# Walking a nanobody across a peptidyl-prolyl isomerase

The target is a bacterial peptidyl-prolyl cis-trans isomerase, possibly one domain of it: MSAKADGERFLAENAKQEGVQVTPSGLQYTVIQEGNGPKPSASDVVEVHYHGTFINNKTFDSSYNRGQPASFPLNDVIPGWTEGLQLMSVGSIYKFFIPPHLAYGERGVPGAIPPDSVLIFEVELLAIK

The starting binder is a 120-residue nanobody: QVQLQESGGGLVQAGGSLRLSCAASGSGSGVFLAGWYRQAPGKQRELVAAIVFGGSINYANSVKGRFTISRDNAANTVYLQMNSLKPEDTAVYYCNVTLDVILRRERDYWGQGTQVTVSS

Predicted starting complex, target first:
């Protein structure tokens, strides 16, 4: 079984689930909690907590495990984050299901993320810096 | 600029042990992924072990149970404990550090390499 085929099947089934939105790029997401603050733009730096897993729920990265929030310029992150976080108001928690073409593609990240991986992120948007 | 200082290589008899160290300096946002690769003469560089901060540890099948990767976040240092060494482990070992995997650009840094030679 290839990771590419497993990921495509996962996204096809996930798109049918209640509450899942699919954008024109193929990004999928659900809203866990909606905040009431401003939304960031692509030129902003965001402060987040996040938890990243593969489709088998194995964790590949988490700011919670590091014990502190992380900050990222939205114009210099993977495309799924650039698009996704602009949908969020400060105070929101979203769950993103990111196809490989909006993440690490066929290359992956050697030693950490296999080629053609779908990545699942639960993201809490804490602030716009 | 991230700079990597590798140490711990050398000559050892089969069955022996070595501990490699890789100290990183200049990494402002912290190290997401650290790992060890090796390259034997006439072969391609291969992953030996990798450790994701806050996540998983991965080993090449040929070293599982013999090698252990670990990190000391306070010292910004990654270690490779190599036990039960075999002549097949003879190679130049390279430290590799990747910053912030969420970032779009690769932030990939390599050490100069340290020779490990295992005599039979």
């Amino acid at each position: 079984m290839s990771a590419k085929a497993d990921g495509e099947r996962f996204l096809a089934e996930n798109a049918k689930q209640e509450g899942v939105q699919v954008t024109p790029s193929g990004l999928q997401y659900t809203v866990i909690q909606e905040g009431n603050g401003p939304k960031p733009s692509a030129s902003d730096v965001v402060e987040v907590h996040y938890h990243g897993t593969f489709i088998n729920n194995k964790t590949f990265d988490s700011s919670y495990n590091r014990g502190q929030p992380a900050s990222f310029p939205l114009n210099d992150v993977i495309p799924g984050w650039t698009e996704g976080l602009q949908l969020m108001s400060v105070g929101s928690i979203y769950k993103f299901f990111i196809p490989p073409h909006l993440a690490y593609g066929e290359r992956g990240v050697p030693g950490a993320i296999p080629p053609d991986s779908v990545l699942i992120f639960e993201v809490e948007l804490l602030a716009i810096k | 600029q991230v700079q990597l200082q590798e140490s711990g290589g050398g000559l050892v008899q089969a069955g022996g042990s070595l501990r490699l160290s890789c100290a990183a300096s200049g990494s402002g946002s912290g190290v997401f992924l650290a790992g060890w690769y090796r390259q034997a003469p006439g072969k391609q560089r291969e992953l030996v072990a990798a450790i994701v901060f806050g996540g998983s540890i991965n080993y090449a099948n040929s070293v599982k149970g013999r090698f252990t990767i670990s990190r000391d976040n306070a010292a910004n240092t990654v270690y490779l404990q190599m036990n039960s060494l075999k002549p097949e482990d003879t190679a130049v070992y390279y430290c590799n550090v990747t910053l912030d995997v969420i970032l779009r650009r690769e932030r990939d840094y390599w050490g100069q390499g340290t020779q490990v030679t295992v005599s039979s």

The site centres on a hydrophobic pocket lined by target Y50, F72, V77, W81 and F121, with D76 and Y104 nearby. The nanobody's CDR3 places I102 in this pocket, while CDR1 and CDR2 meet a flank formed by target D61, N65, R66, G111 and A112. Numbering is sequential along each chain and follows no antibody scheme.

No experiment backs these structures or binding outcomes; all are predictions. Each mutant is made from the running best and compared with it, and its substitutions carry forward only if it comes out ahead.

## CDR2 and the tip of CDR3

The first mutant, N58L, is predicted to bind more weakly than the starting design. Binder N58 hydrogen-bonds to the backbone of target G111, which a leucine side chain cannot do. Losing that bond is a plausible cause, though the mutant cannot be placed reliably on the target.

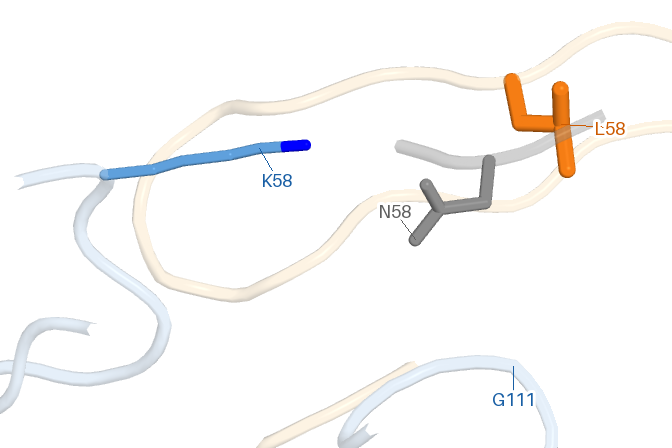
Binder N58L near target K58 and G111, with the old side chain gray, the new one orange and target residues blue. These views use one predicted model apiece and draw its polar contacts as dashes; only those that persist from model to model count as bonds in the text.

The set V52Y/V101W/L103M underperforms the running best in the predictions. The original binder residues make nonpolar contacts: V52 with target A112, V101 with target Y104, V109 and I113, and L103 with target F72. Replacing both valines with large aromatics may crowd the interface, but there is no dependable structure to check.

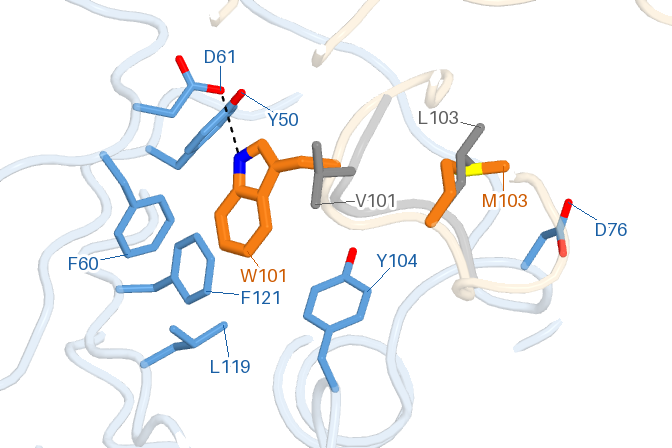
Binder V101W and L103M among target Y50, F60, D61, D76 and Y104.

The G54K/S56N/R104A variant's predicted engagement with the target likely fades. Binder G54 hydrogen-bonds through its backbone to target N65, S56 grazes target K58, and R104 lies against target D76 and V77. Alanine would give up most of that packing, although the new arrangement is uncertain and any of the substitutions could be responsible.

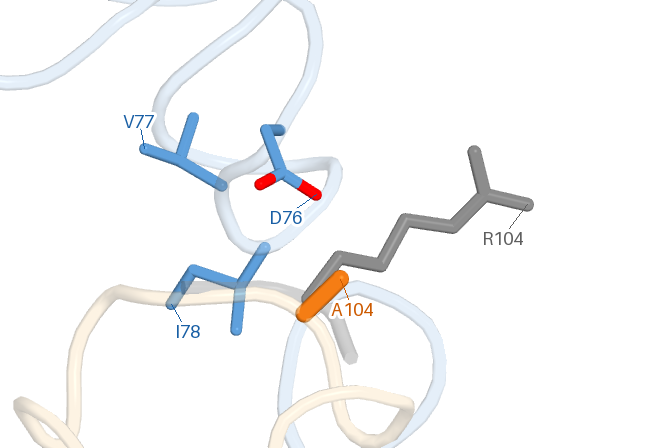
Binder R104A beside target D76, V77 and I78.

The R104K/R105K/R107Y mutant looks like a wash in predicted binding. All three binder arginines meet target D76, with R105 and R107 forming salt bridges. The lysines preserve positive charge, which may be enough here, but the model leaves their contacts unsettled.

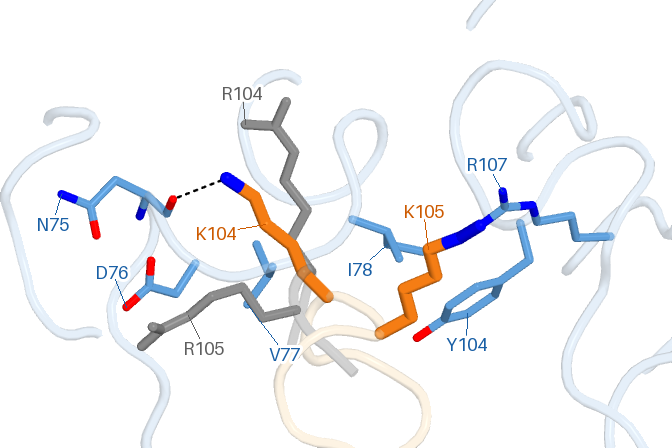
Binder R104K and R105K near target N75, D76, V77 and I78.

For V101Q against the running best, the predicted advantage goes to the running best. Binder V101 rests against target Y104, V109 and I113. No reliable placement emerges for glutamine, but its longer, polar side chain probably suits this largely nonpolar spot poorly.

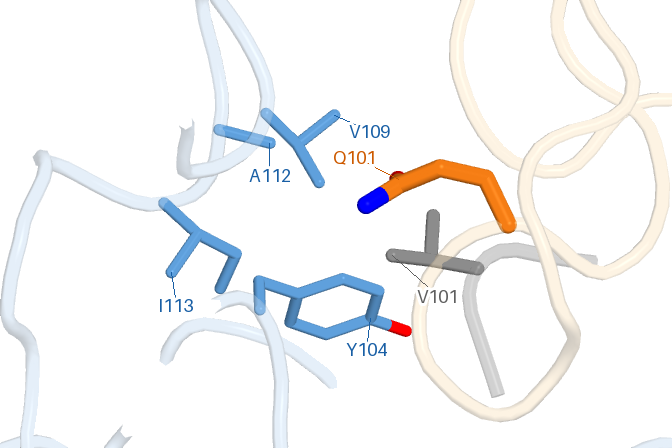
Binder V101Q among target Y104, V109, A112 and I113.

Binding-wise, the F53Q/G55S/R105Y variant is predicted to be impaired. It removes the binder's F53 ring from target R66 and the R105 charge from target D76, while G55 has no lasting contact to lose. With the new complex uncertain, the cost cannot be assigned to one substitution.

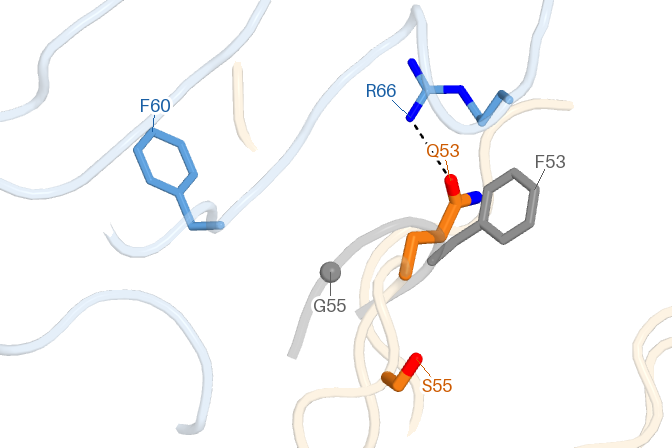
Binder F53Q and G55S near target F60 and R66.

## The pocket and its rim

L103R is predicted to bind more strongly and becomes the running best. Arginine lies against target F72 just as leucine does. Elsewhere, binder S29 gains a contact with target Q68 and the L99 backbone bonds to target R66, while binder E106 loses its salt bridge to target R107. Extra positive charge near target D76 may help, though the new arginine shows no salt bridge in this model.

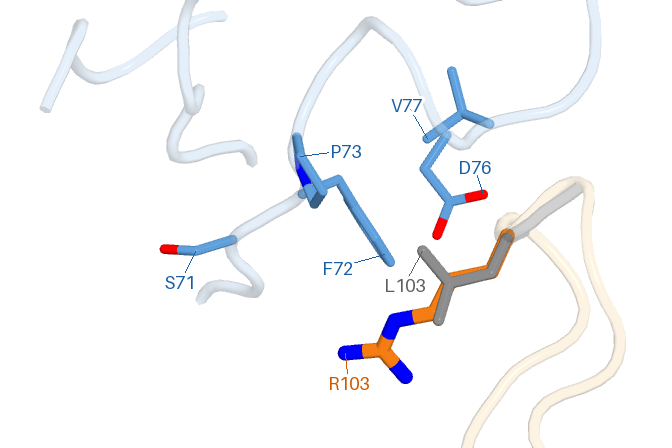
Binder L103R beside target F72, P73, D76 and V77.

R105Y, now on its own, matches the running best in predicted binding and is not kept. Tyrosine leans against target D76 where arginine forms a salt bridge. That bridge thus seems dispensable, which suggests that the earlier F53Q/G55S/R105Y loss comes from CDR2, although the background differs.

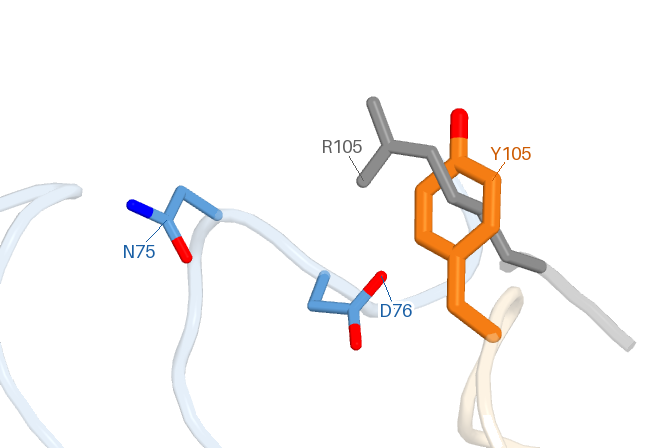
Binder R105Y beside target N75 and D76.

With F53Y/N58D/R103L, modelled engagement likely weakens. In the running best, binder F53 touches target N65 and R66, N58 bonds to target G111, and R103 rests on target F72. The mutant's contacts are unclear, but it undoes the favorable L103R and again disturbs N58, and either could be costly.

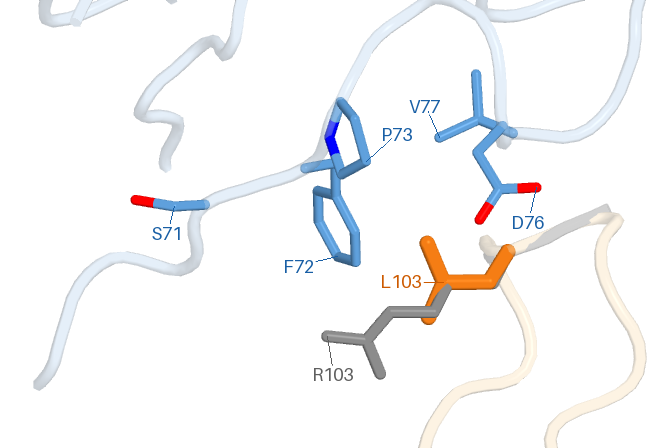
Binder R103L near target F72, P73 and D76.

The I102L mutant looks about even in the predictions, so isoleucine stays. Leucine fills the same aromatic pocket and keeps the backbone bond to target I78, trading side-chain contact with V77 for I78 and adding a backbone bond to target Y104. Contacts elsewhere both come and go. The pocket apparently accepts either shape of a hydrophobic side chain this size.

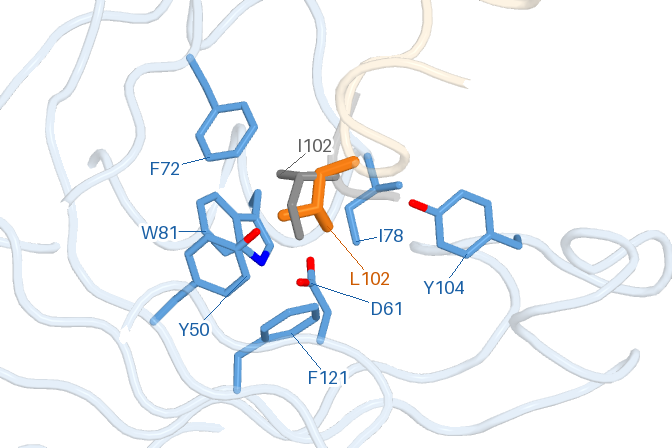
Binder I102L among target Y50, F72, I78, W81, Y104 and F121.

Comparing G30I/N58F/R103K with the running best gives the computed edge to the running best. Binder G30 only brushes target R66, whereas N58 bonds to target G111 and R103 lies on target F72. The mutant yields no trustworthy structure, but every mutant that replaces N58 has fallen behind, consistent with a useful role for its amide.

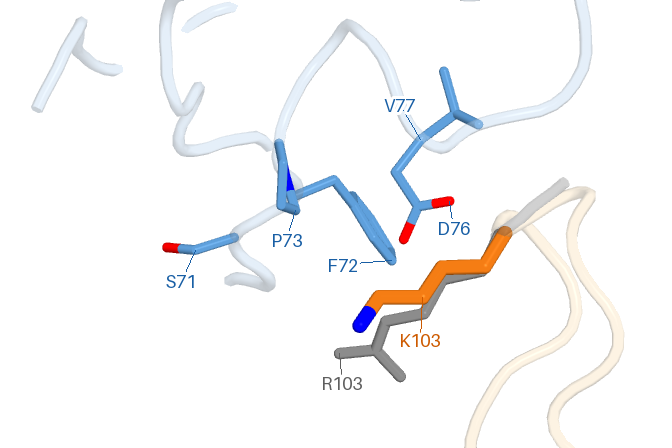
Binder R103K near target F72, P73 and D76.

Predicted binding is impaired for D100L/R104H/R107Q. Before the change, binder D100 touches target F72, R104 lies along target D76 and V77, and binder R107 no longer has a stable partner. Histidine may lack the reach and charge of R104, but the new contacts are unresolved and no substitution is isolated.

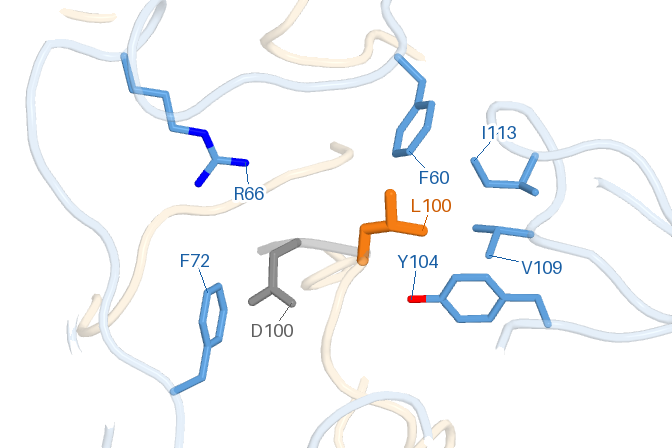
Binder D100L with target F60, R66, F72 and Y104.

## The flank around target F60 and D61

V52L/F53R/I57T is predicted to bind more strongly, and all three substitutions carry forward. Binder V52 only skims the target, whereas the longer L52 reaches target A112. R53 keeps the contact with target R66 and adds a salt bridge to D61, which may outweigh sitting near R66's like charge. Position 57 makes no consistent contact either way. Binder R103 also gains a salt bridge to target D76, while the S29 and L99 contacts disappear, so the benefit may be spread across the interface.

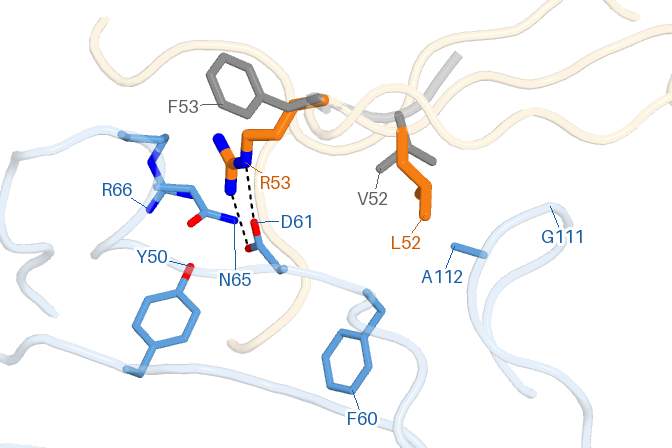
Binder F53R and V52L with target F60, D61, R66 and A112.

G54V outperforms the running best by a large predicted margin and takes its place. By this stage binder G54 has no regular contact, while valine settles against target T59, F60 and D61. Binder F32 and L52 now also reach target F60. The likely explanation is that valine fills a gap and completes a hydrophobic cluster around that ring.

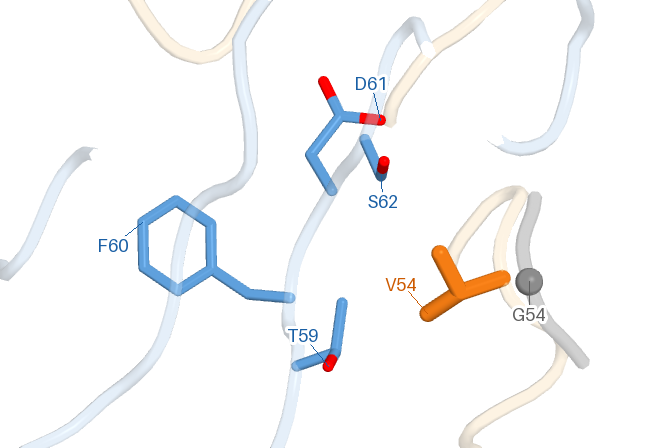
Binder G54V beside target T59, F60, D61 and S62.

## CDR3 between the flank and the rim

The F32V/D100G/R104K variant's computed engagement likely fades. Binder F32 spans target F60, D61 and A112, but valine reaches only D61, and D100 has little contact to lose. K104 keeps the backbone bond to target D76 and adds a bond to N75, yet gives up arginine's contacts with I78 and P79. The salt bridges from binder R53 and R105 also vanish, so several losses may add up.

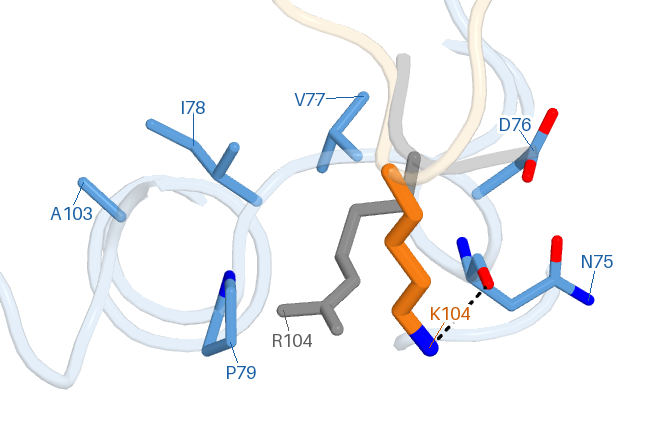
Binder R104K along target N75, D76, V77, I78 and P79.

The V101P/I102V/R103L mutant looks like a step backward in predicted binding. Binder P101 loses contact with target I113, the shorter V102 no longer reaches target Y50 or V77, and L103 cannot form the salt bridge to target D76. Binder R107 regains a bridge to D76, but D100 now sits near the like-charged target D61. An underfilled pocket and the loss of R103 are both reasonable suspects.

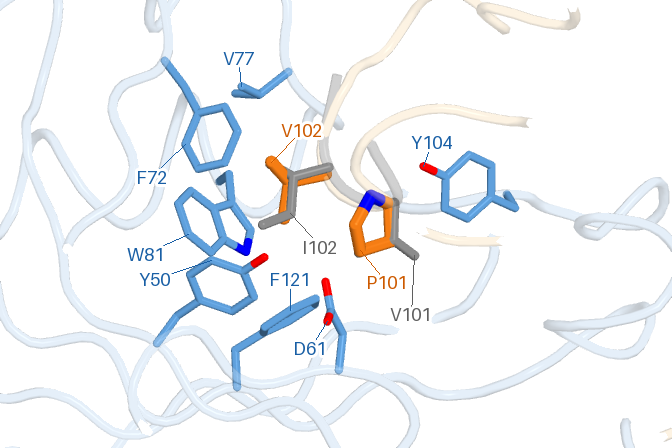
Binder I102V and V101P among target Y50, D61, F72, V77, W81 and F121.

For A34M/V101G/E106L against the running best, the predicted advantage goes to the variant, which is kept. Binder G101 sheds valine's packing but retains the backbone bond to target Y104. L106 lies against target Y104 and V109, where E106 had no persistent contact, and binder R104 gains a bond to target T82. Position 34 has no stable contact before or after. Leucine's new packing may more than repay the lost valine, though no mutant separates their effects.

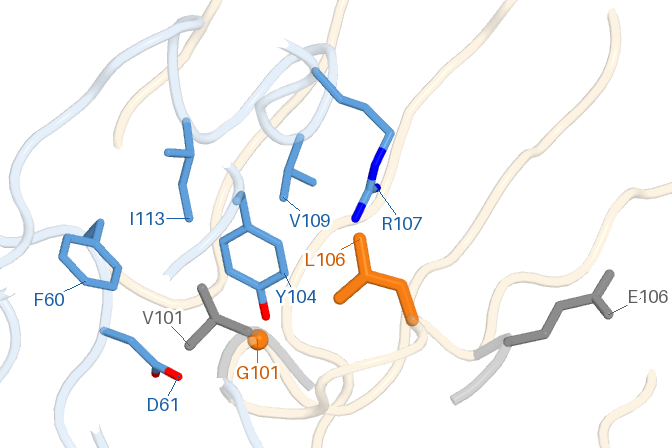
Binder V101G and E106L with target F60, D61, Y104, V109 and I113.

## The whole interface

The overall best design carries A34M/V52L/F53R/G54V/I57T/V101G/L103R/E106L. It is predicted to bind far more strongly than the start, and its interface is modelled with confidence.

Its sequence is: QVQLQESGGGLVQAGGSLRLSCAASGSGSGVFLMGWYRQAPGKQRELVAAILRVGSTNYANSVKGRFTISRDNAANTVYLQMNSLKPEDTAVYYCNVTLDGIRRRLRDYWGQGTQVTVSS

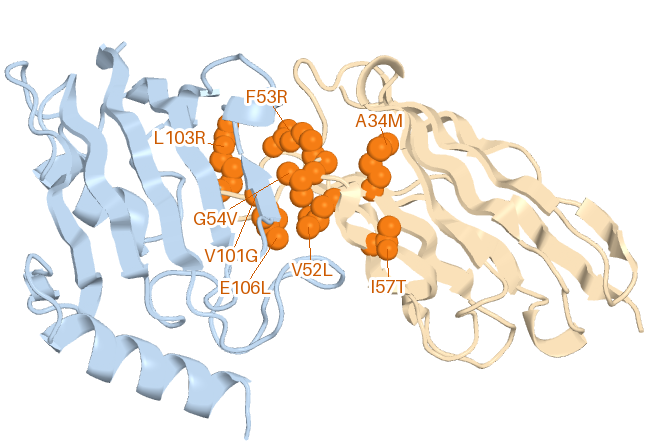
The final complex, with the target pale blue, the binder pale orange and side chains that differ from the start as orange spheres.

In the target's aromatic pocket, the predictions favor isoleucine or leucine at binder position 102, with the CDR3 backbone bonded to target D76, I78 and Y104. At the rim they favor arginine at binder 103, which can both lie on target F72 and pair with D76, and a long, positive side chain at binder 104. The charge at binder 105 appears optional. Glycine at binder 101 does well in a design where L106 covers target Y104 and V109.

On the flank, the predictions favor a hydrophobic cluster around target F60, made of binder F32, L52 and especially V54, the substitution with the largest gain. Binder R53 complements target D61, and N58 is best left alone.

The clearest things to avoid are leucine at binder 58 and glutamine at 101. Tryptophan or proline at 101, smaller side chains at 32 or 102, and alanine or histidine at 104 also fare poorly, but only in combined mutants, so those warnings are less certain.